# Editing a nanobody against a tapeworm FABP domain

The target is an FABP domain-containing protein from Cyclophyllidea, possibly just one domain of it: MEKFLGIWKVESNEDFHKFLNHFGVPSPLARLVASFGSTTEFSRIDENTYEIAISSVKGKTQAAFKLGEEFNEKCSGDTLLKSKITIDNGVMKHFQYGGNDDITTTRTINGELMTVIYNVGDLTCSRIYKRCTK

The starting binder is a 122-residue nanobody: QVQLVESGGGLVQAGGSLRLSCAASGRTDSIDYMGWFRQAPGKERDIVAAIILFAGSTYYADSVKGRFTISRDNAKNTVYLQMNSLKPEDTAVYYCNALIFDIDRGPVPRSWGQGTQVTVSS

The two are predicted to dock like this:
């Protein structure tokens, strides 16, 4: 978990619009939405408890979690998903279910960059995040 | 949760006009996207027009550009589809759809209406 702590800002998203296409958003609008910035923050609350906070043009969401344990994650619009976050061999997997589709997000770190891969059914797309210096 | 109700469909002669309404209720302040889709018999559901509510950006399928206009009334949480110069090939059930999306996480509740029939006679 220690490598993931801190603030991460979207650096690039070459194919993230495909994720929105999966939900029926037409490509020109999906590309527009994908162009907005997003920030993910991981922080430690106590010895075994962490927080994920996500900020975008829609506002901020946050949830407390323990690795390997299910937690409720509030998405935009007050929808609650059941989520679980695990880390194995430096690879973070973030599972989300209870929505229309199950999503697995994989996060890996190489230096100051974090590669984020989204899987929904057969769809795979990615974003690159960069660590903020502050 | 968002509930959607379409209305305004009907029978119209080619060259005529109709205005469809999609009224949203429930957690409507969170809606980011509303779209109109149509499904003709034996065909898949196709996108017609859509709007990103917080940006005002719109999309139209090539087959309806210049003839159809999507608009909204924020006070009533309603989007409209003004359909002008209607053709027989516009005959379909029209559905509206709404998304609440988290740009960073993806999965969001989707809502579909029950549909409204539009029939264009030649």

The site includes the target's greasy, helical Phe23, Leu29 and Val33, its loop residue Lys58, and polar strand residues such as Thr61, Glu73 and Arg127. Numbering is sequential along each chain, not an antibody scheme.

All structures, and all verdicts on binding, come from computation rather than experiment. Each trial edits the incumbent, the best nanobody so far, and is compared with it.

## Arg105Lys

Can lysine stand in for Arg105 of CDR3, which forms a salt bridge with the target's Glu73 and a hydrogen bond with its Thr61? Predicted binding is about the same, and the incumbent stays. Lysine loses the hydrogen bond but keeps the salt bridge, so positive charge may be enough.

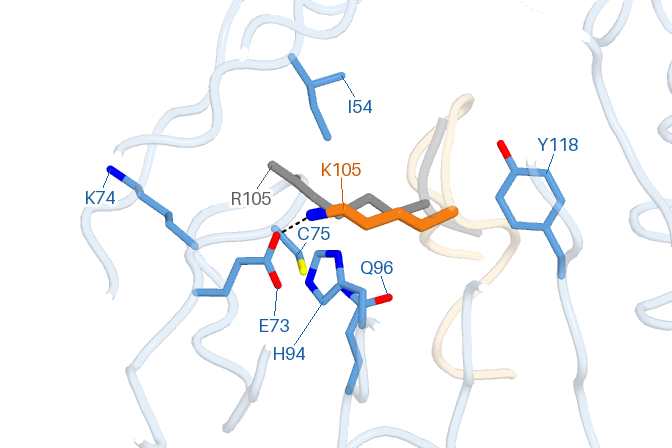
Arg105Lys near the target's Ile54, Glu73 and Gln96, with the old side chain gray, the new one orange and target residues blue. Only one of the repeated predictions is pictured each time, with dashes for its possible hydrogen bonds; the description keeps to bonds found in a majority of the models.

## Gly106Met

What does a side chain add at CDR3's Gly106, which only grazes the target's Phe19, Phe23 and Ile103? Predicted affinity hardly moves, so glycine remains. Methionine reaches the target's Cys75 and Leu81, but binder Arg105 loses touch with target Gln96, perhaps offsetting the gain.

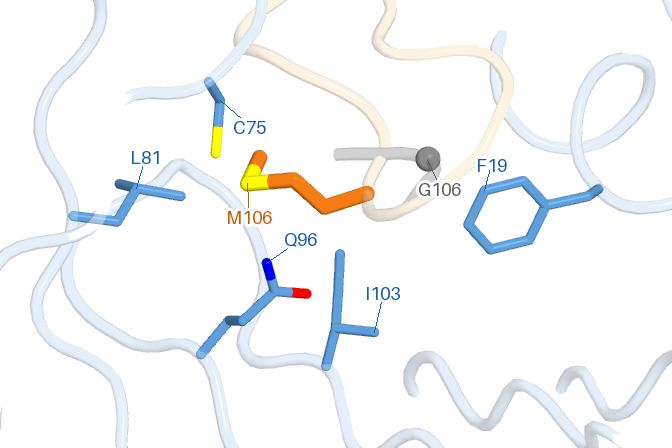
Gly106Met with the target's Phe19, Cys75 and Leu81.

## Asp32Asn/Ile52Pro/Pro107Asn

CDR1's Asp32 pairs with the target's Lys58, CDR2's Ile52 rests on its Leu29 and Val33, and CDR3's Pro107 brushes its Phe19, Phe23 and Leu81. Can all three be replaced? The calculation disfavors the set, and the pose is uncertain. Losing a charge or forcing proline into CDR2 could be responsible.

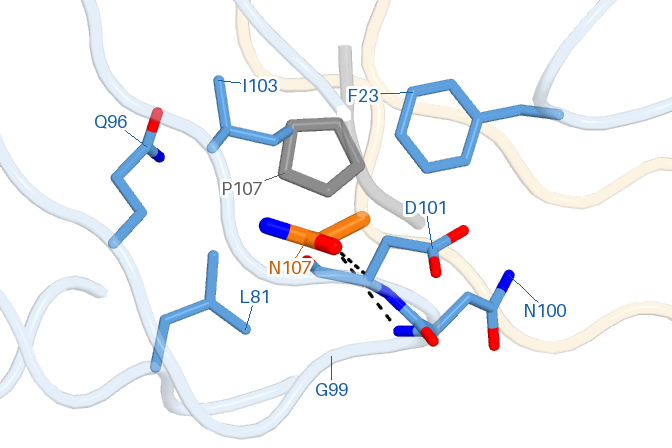
Pro107Asn with the target's Phe23, Leu81 and Asn100.

## Tyr33Phe/Tyr59Arg/Phe101Leu

What happens when aromatics in all three CDRs change? Tyr33 hydrogen-bonds to the backbone of the target's Gly24, Tyr59 covers its Pro26, Pro28 and Leu29, and Phe101 meets its Val33. Predicted binding is much weaker, with no reliable pose. Smaller or charged replacements may suit this nonpolar surface poorly.

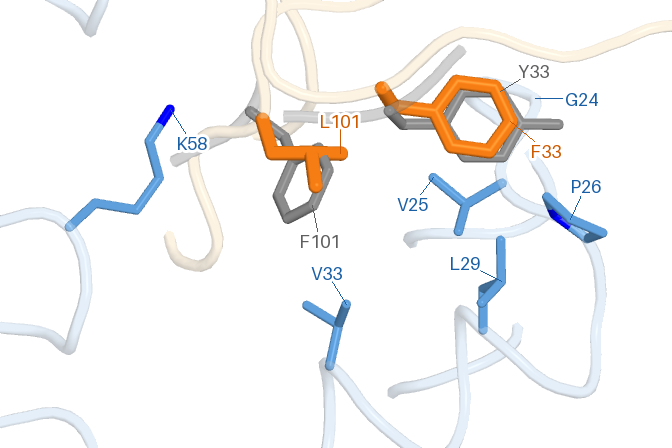
Phe101Leu and Tyr33Phe with the target's Gly24, Pro26 and Val33.

## Leu99Arg

Can arginine replace CDR3's Leu99, which lies against the target's Phe23? This variant is expected to be a weaker binder, though its placement is unresolved. A long, charged side chain probably fits badly here.

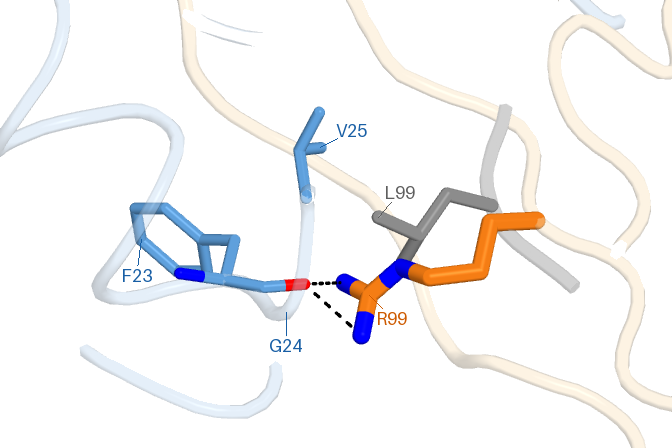
Leu99Arg beside the target's Phe23, Gly24 and Val25.

## Arg105Lys/Gly106Met/Pro107Tyr

What about three CDR3 neighbors at once? Arg105 pairs with the target's Glu73, while Gly106 and Pro107 only skim its Phe19 and Phe23 area. Predicted affinity rises sharply, and this becomes the incumbent.

Lys105 hydrogen-bonds to the target's Thr61 and Lys74 backbone. Met106 settles among its Phe16, Phe19, Ile103, Tyr118 and Val120. Tyr107 lies along its Cys75, Gly99 and Asn100 and hydrogen-bonds to its Thr79. The first two edits were neutral separately, suggesting that tyrosine, or the combination, improves the loop's fit.

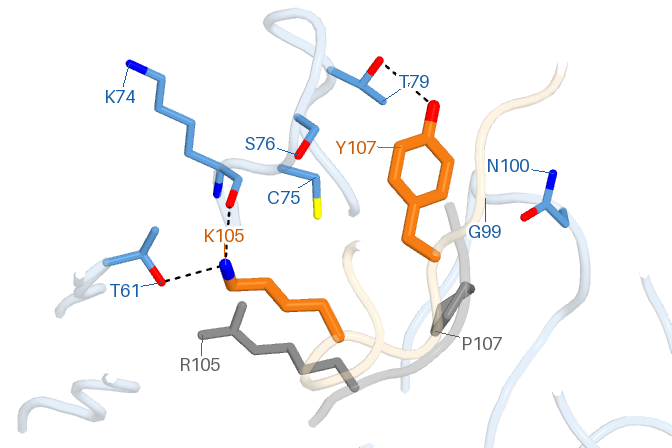
Arg105Lys and Pro107Tyr with the target's Thr61, Lys74, Cys75 and Thr79.

## Phe101Tyr

Is there room for a hydroxyl on Phe101, which touches the target's Leu20, Val25 and Val33? Predicted binding is weaker, so phenylalanine stays. Tyrosine gains a backbone hydrogen bond to the target's Lys58 and leaves its Val25. Burying a polar group among these greasy residues may be costly.

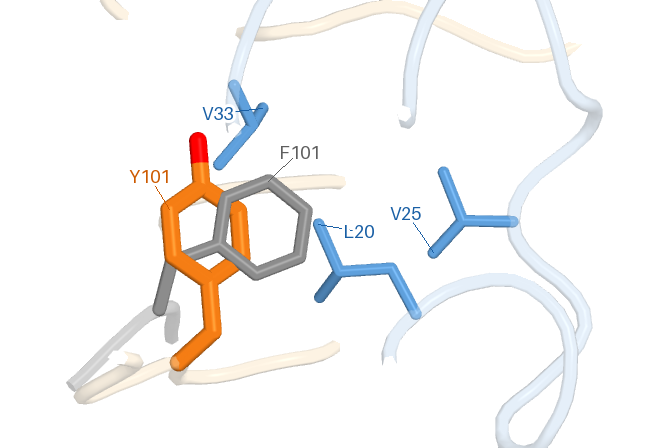
Phe101Tyr among the target's Leu20, Val25 and Val33.

## Ser30Val/Asp32Asn/Ala50Val

Ser30 of CDR1 makes a backbone hydrogen bond to the target's Lys58, Asp32 forms a salt bridge with it, and CDR2's Ala50 skims the target's Leu29. How do their replacements fare? The design is predicted to bind far more weakly. Val50 gains contact with the target's Pro26 and Leu29, but both polar links to Lys58 vanish, a plausible cause that this trial cannot isolate.

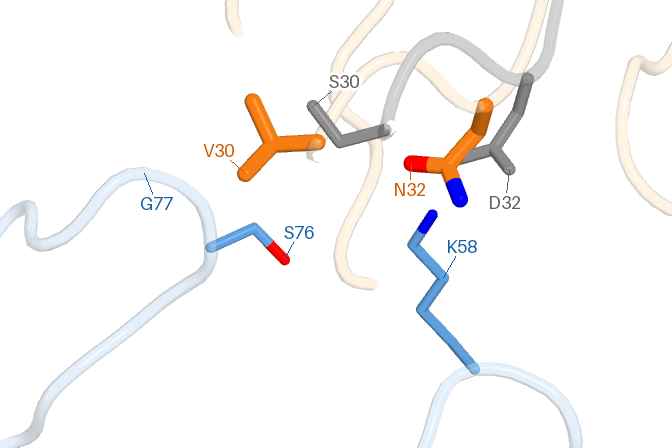
Ser30Val and Asp32Asn near the target's Lys58 and Gly77.

## Pro109Glu

How does an acid do in place of CDR3's Pro109, which just brushes the target's Asn100? Predicted binding is stronger, and Glu109 joins the incumbent. It hydrogen-bonds to the target's Thr79, as binder Arg27 now does too. Some hydrogen bonds elsewhere are lost, but a polar side chain seems to suit this loop better than proline.

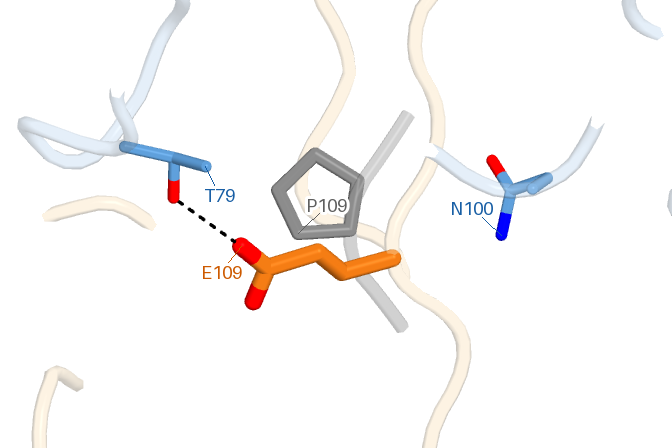
Pro109Glu with the target's Thr79 and Asn100.

## Arg110Asp

Does charge matter at CDR3's Arg110, which hydrogen-bonds to the backbone of the target's Phe23? Reversing it leaves predicted affinity essentially level, and arginine stays. Aspartate loses the bond, which apparently contributes little.

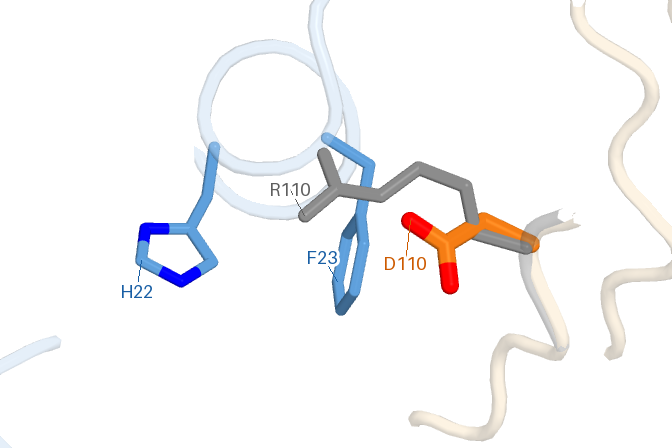
Arg110Asp beside the target's His22 and Phe23.

## Tyr33Arg/Ser57Arg/Tyr107Arg

Tyr33 rests on the target's Val25 and Pro26, CDR2's Ser57 grazes its Leu29 and Leu32, and Tyr107 contacts its Cys75, Thr79 and Leu81. Can arginine serve at all three? Predicted affinity falls steeply. Each arginine reaches the target, but the bond from position 107 to target Thr79 is gone, and added charges may substitute poorly for rings on largely nonpolar patches.

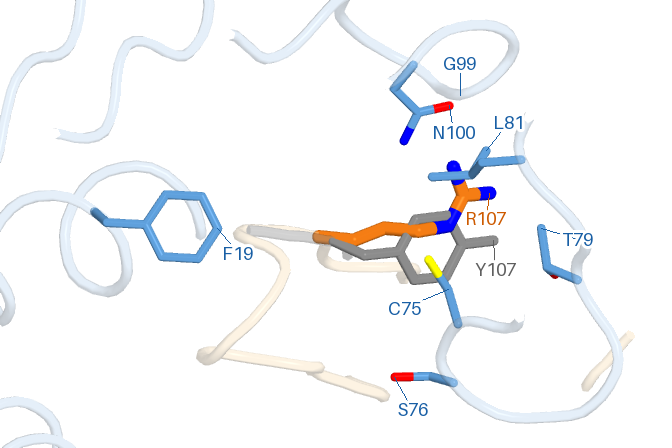
Tyr107Arg with the target's Cys75, Thr79, Leu81 and Gly99.

## Phe54Tyr/Met106Gly/Arg110Asn

CDR2's Phe54 touches the target's Phe36 and Val57, Met106 sits in the pocket around its Phe16, and Arg110 bonds to its Phe23 backbone. What if all three change? The result is expected to be a weaker binder. Tyr54 keeps the old contacts, but Gly106 vacates the pocket and binder Phe101 loses the target's Val33 and Lys58. No single edit can be blamed.

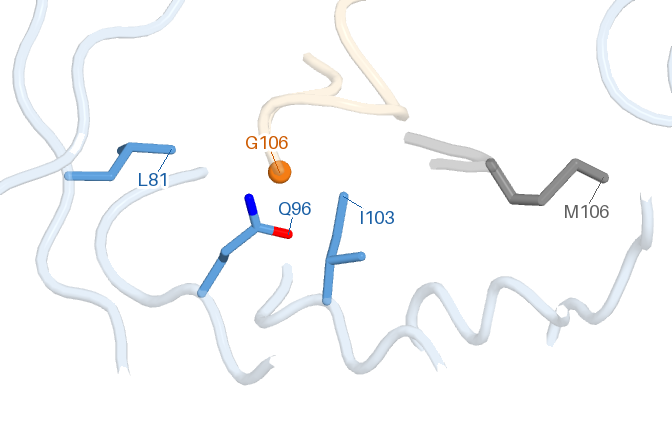
Met106Gly near the target's Leu81, Gln96 and Ile103, with the old binder laid onto the new pose.

## Met106Gly

What does removing only Met106's side chain do, given its contacts with the target's Phe16, Phe19, Ile103, Tyr118 and Val120? Predicted binding is about unchanged, and the incumbent keeps methionine. Those contacts fade, while binder Asp102 gains a salt bridge to target Lys58 and a hydrogen bond to target Ser76, possibly compensating. Filling the pocket looks optional.

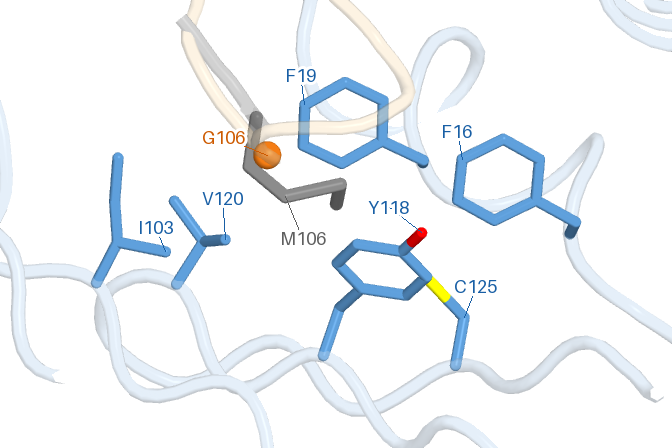
Met106Gly with the target's Phe16, Phe19, Tyr118 and Val120.

## Leu99Phe

Leu99 now sits only loosely against the target's Phe23 and Val25, so how would a ring fare? The calculation strongly disfavors it. Phenylalanine meets both residues more closely, while the binder's framework Phe37 loses the target's Gly24. The contacts don't explain so large a drop, though both this and the arginine result could reflect limited room.

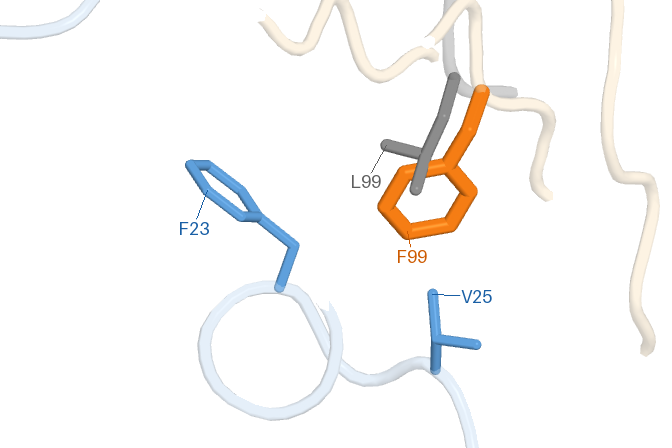
Leu99Phe against the target's Phe23 and Val25.

## Tyr33Ala/Phe101Tyr/Met106Gly

Tyr33 covers the target's Val25 and Pro26, Phe101 its Leu20 and Val33, and Met106 the pocket by its Phe16. Can the interface absorb edits to all three? Predicted binding is far weaker. Ala33 makes no lasting contact, Tyr101 leaves the target's Leu20, and CDR2 loses some helix contacts. Since Met106Gly alone was neutral, suspicion falls mainly on the other two edits.

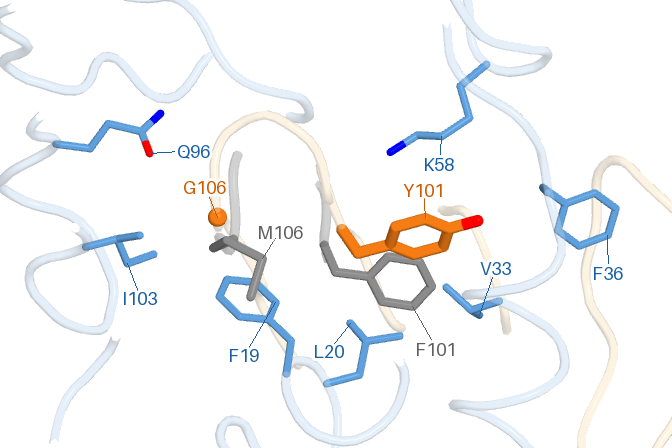
Phe101Tyr and Met106Gly with the target's Phe19, Leu20, Val33 and Lys58.

## Ser30Lys

What does a longer side chain do at Ser30, now in faint contact with the target's Gly77? Predicted affinity holds steady, and serine stays. Lysine leans on that glycine while binder Arg27 loses its bond to target Thr79, perhaps an even trade.

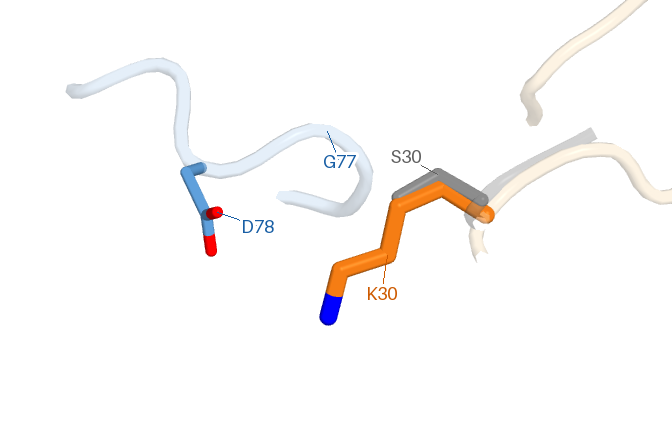
Ser30Lys near the target's Gly77 and Asp78.

## Asp32Pro/Leu99Phe/Tyr107Ser

Asp32 pairs with the target's Lys58, Leu99 skims its Phe23, and Tyr107 bonds to its Thr79. What comes of replacing them together? The variant is predicted to bind much more weakly and has no trustworthy pose. Leu99Phe alone was strongly disfavored, so the cost of the other edits is unknown.

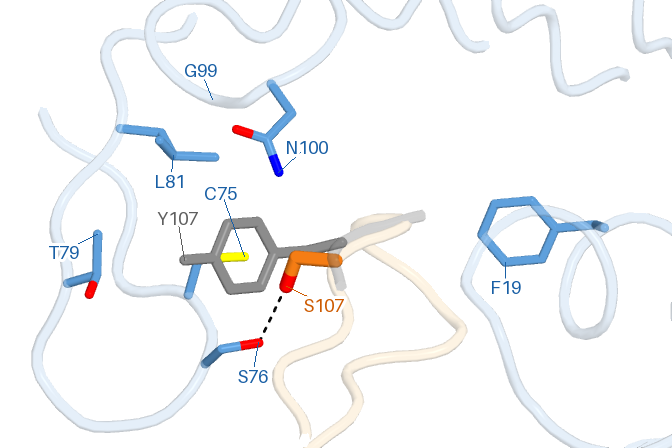
Tyr107Ser with the target's Cys75, Thr79 and Leu81.

## Arg27Lys/Ser57Gln/Tyr59Ser

CDR1's Arg27 bonds to the target's Gly77 backbone and Thr79, Ser57 grazes its Leu29 and Leu32, and Tyr59 covers its Pro26, Pro28 and Leu29. How much do these side chains matter? Predicted binding is roughly preserved, and the incumbent stands. Lys27 keeps the backbone bond, Ser59 gives up the target's Pro28, and Gln57 presses closer to both leucines, which may make up the difference.

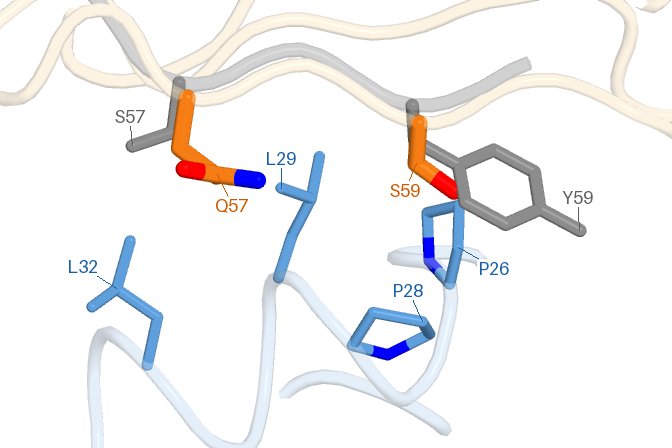
Tyr59Ser and Ser57Gln with the target's Pro26, Pro28, Leu29 and Leu32.

## The best design

The best design carries Arg105Lys/Gly106Met/Pro107Tyr/Pro109Glu, has a confidently modelled interface, and is predicted to bind far more tightly than the start: QVQLVESGGGLVQAGGSLRLSCAASGRTDSIDYMGWFRQAPGKERDIVAAIILFAGSTYYADSVKGRFTISRDNAKNTVYLQMNSLKPEDTAVYYCNALIFDIDKMYVERSWGQGTQVTVSS

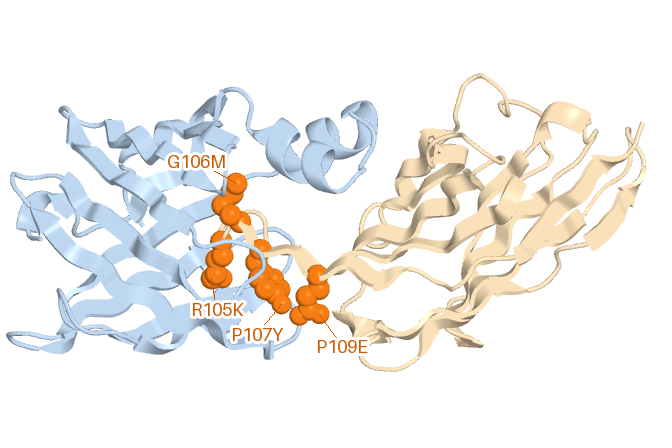
The final complex, with the target pale blue, the binder pale orange and side chains that differ from the start as orange spheres.

## What this target wants

The predictions favor a CDR3 that matches both greasy and polar surfaces. Binder Phe101 and Ile103 cover the target's Leu20 and Val33, Asp104 pairs with its Arg127, and a basic residue at 105 faces its Thr61 and Glu73. Binder Ile103 and Asp104 were never varied, so their importance is inferred from contacts. The predicted gains came with Tyr107, alongside Lys105 and Met106, and then with Glu109. Both Tyr107 and Glu109 hydrogen-bond to the target's Thr79.

Outside CDR3, the calculations favor keeping an acid at binder position 32 for the target's Lys58 and tyrosine at 33 against its Val25 and Pro26, though both were changed only in combinations. Binder positions 30, 106 and 110 tolerated single edits, and 27, 57 and 59 tolerated a joint one.

The clearest things to avoid are arginine or phenylalanine at binder position 99 and a hydroxyl on its Phe101. Extra contacts alone do not guarantee stronger predicted binding.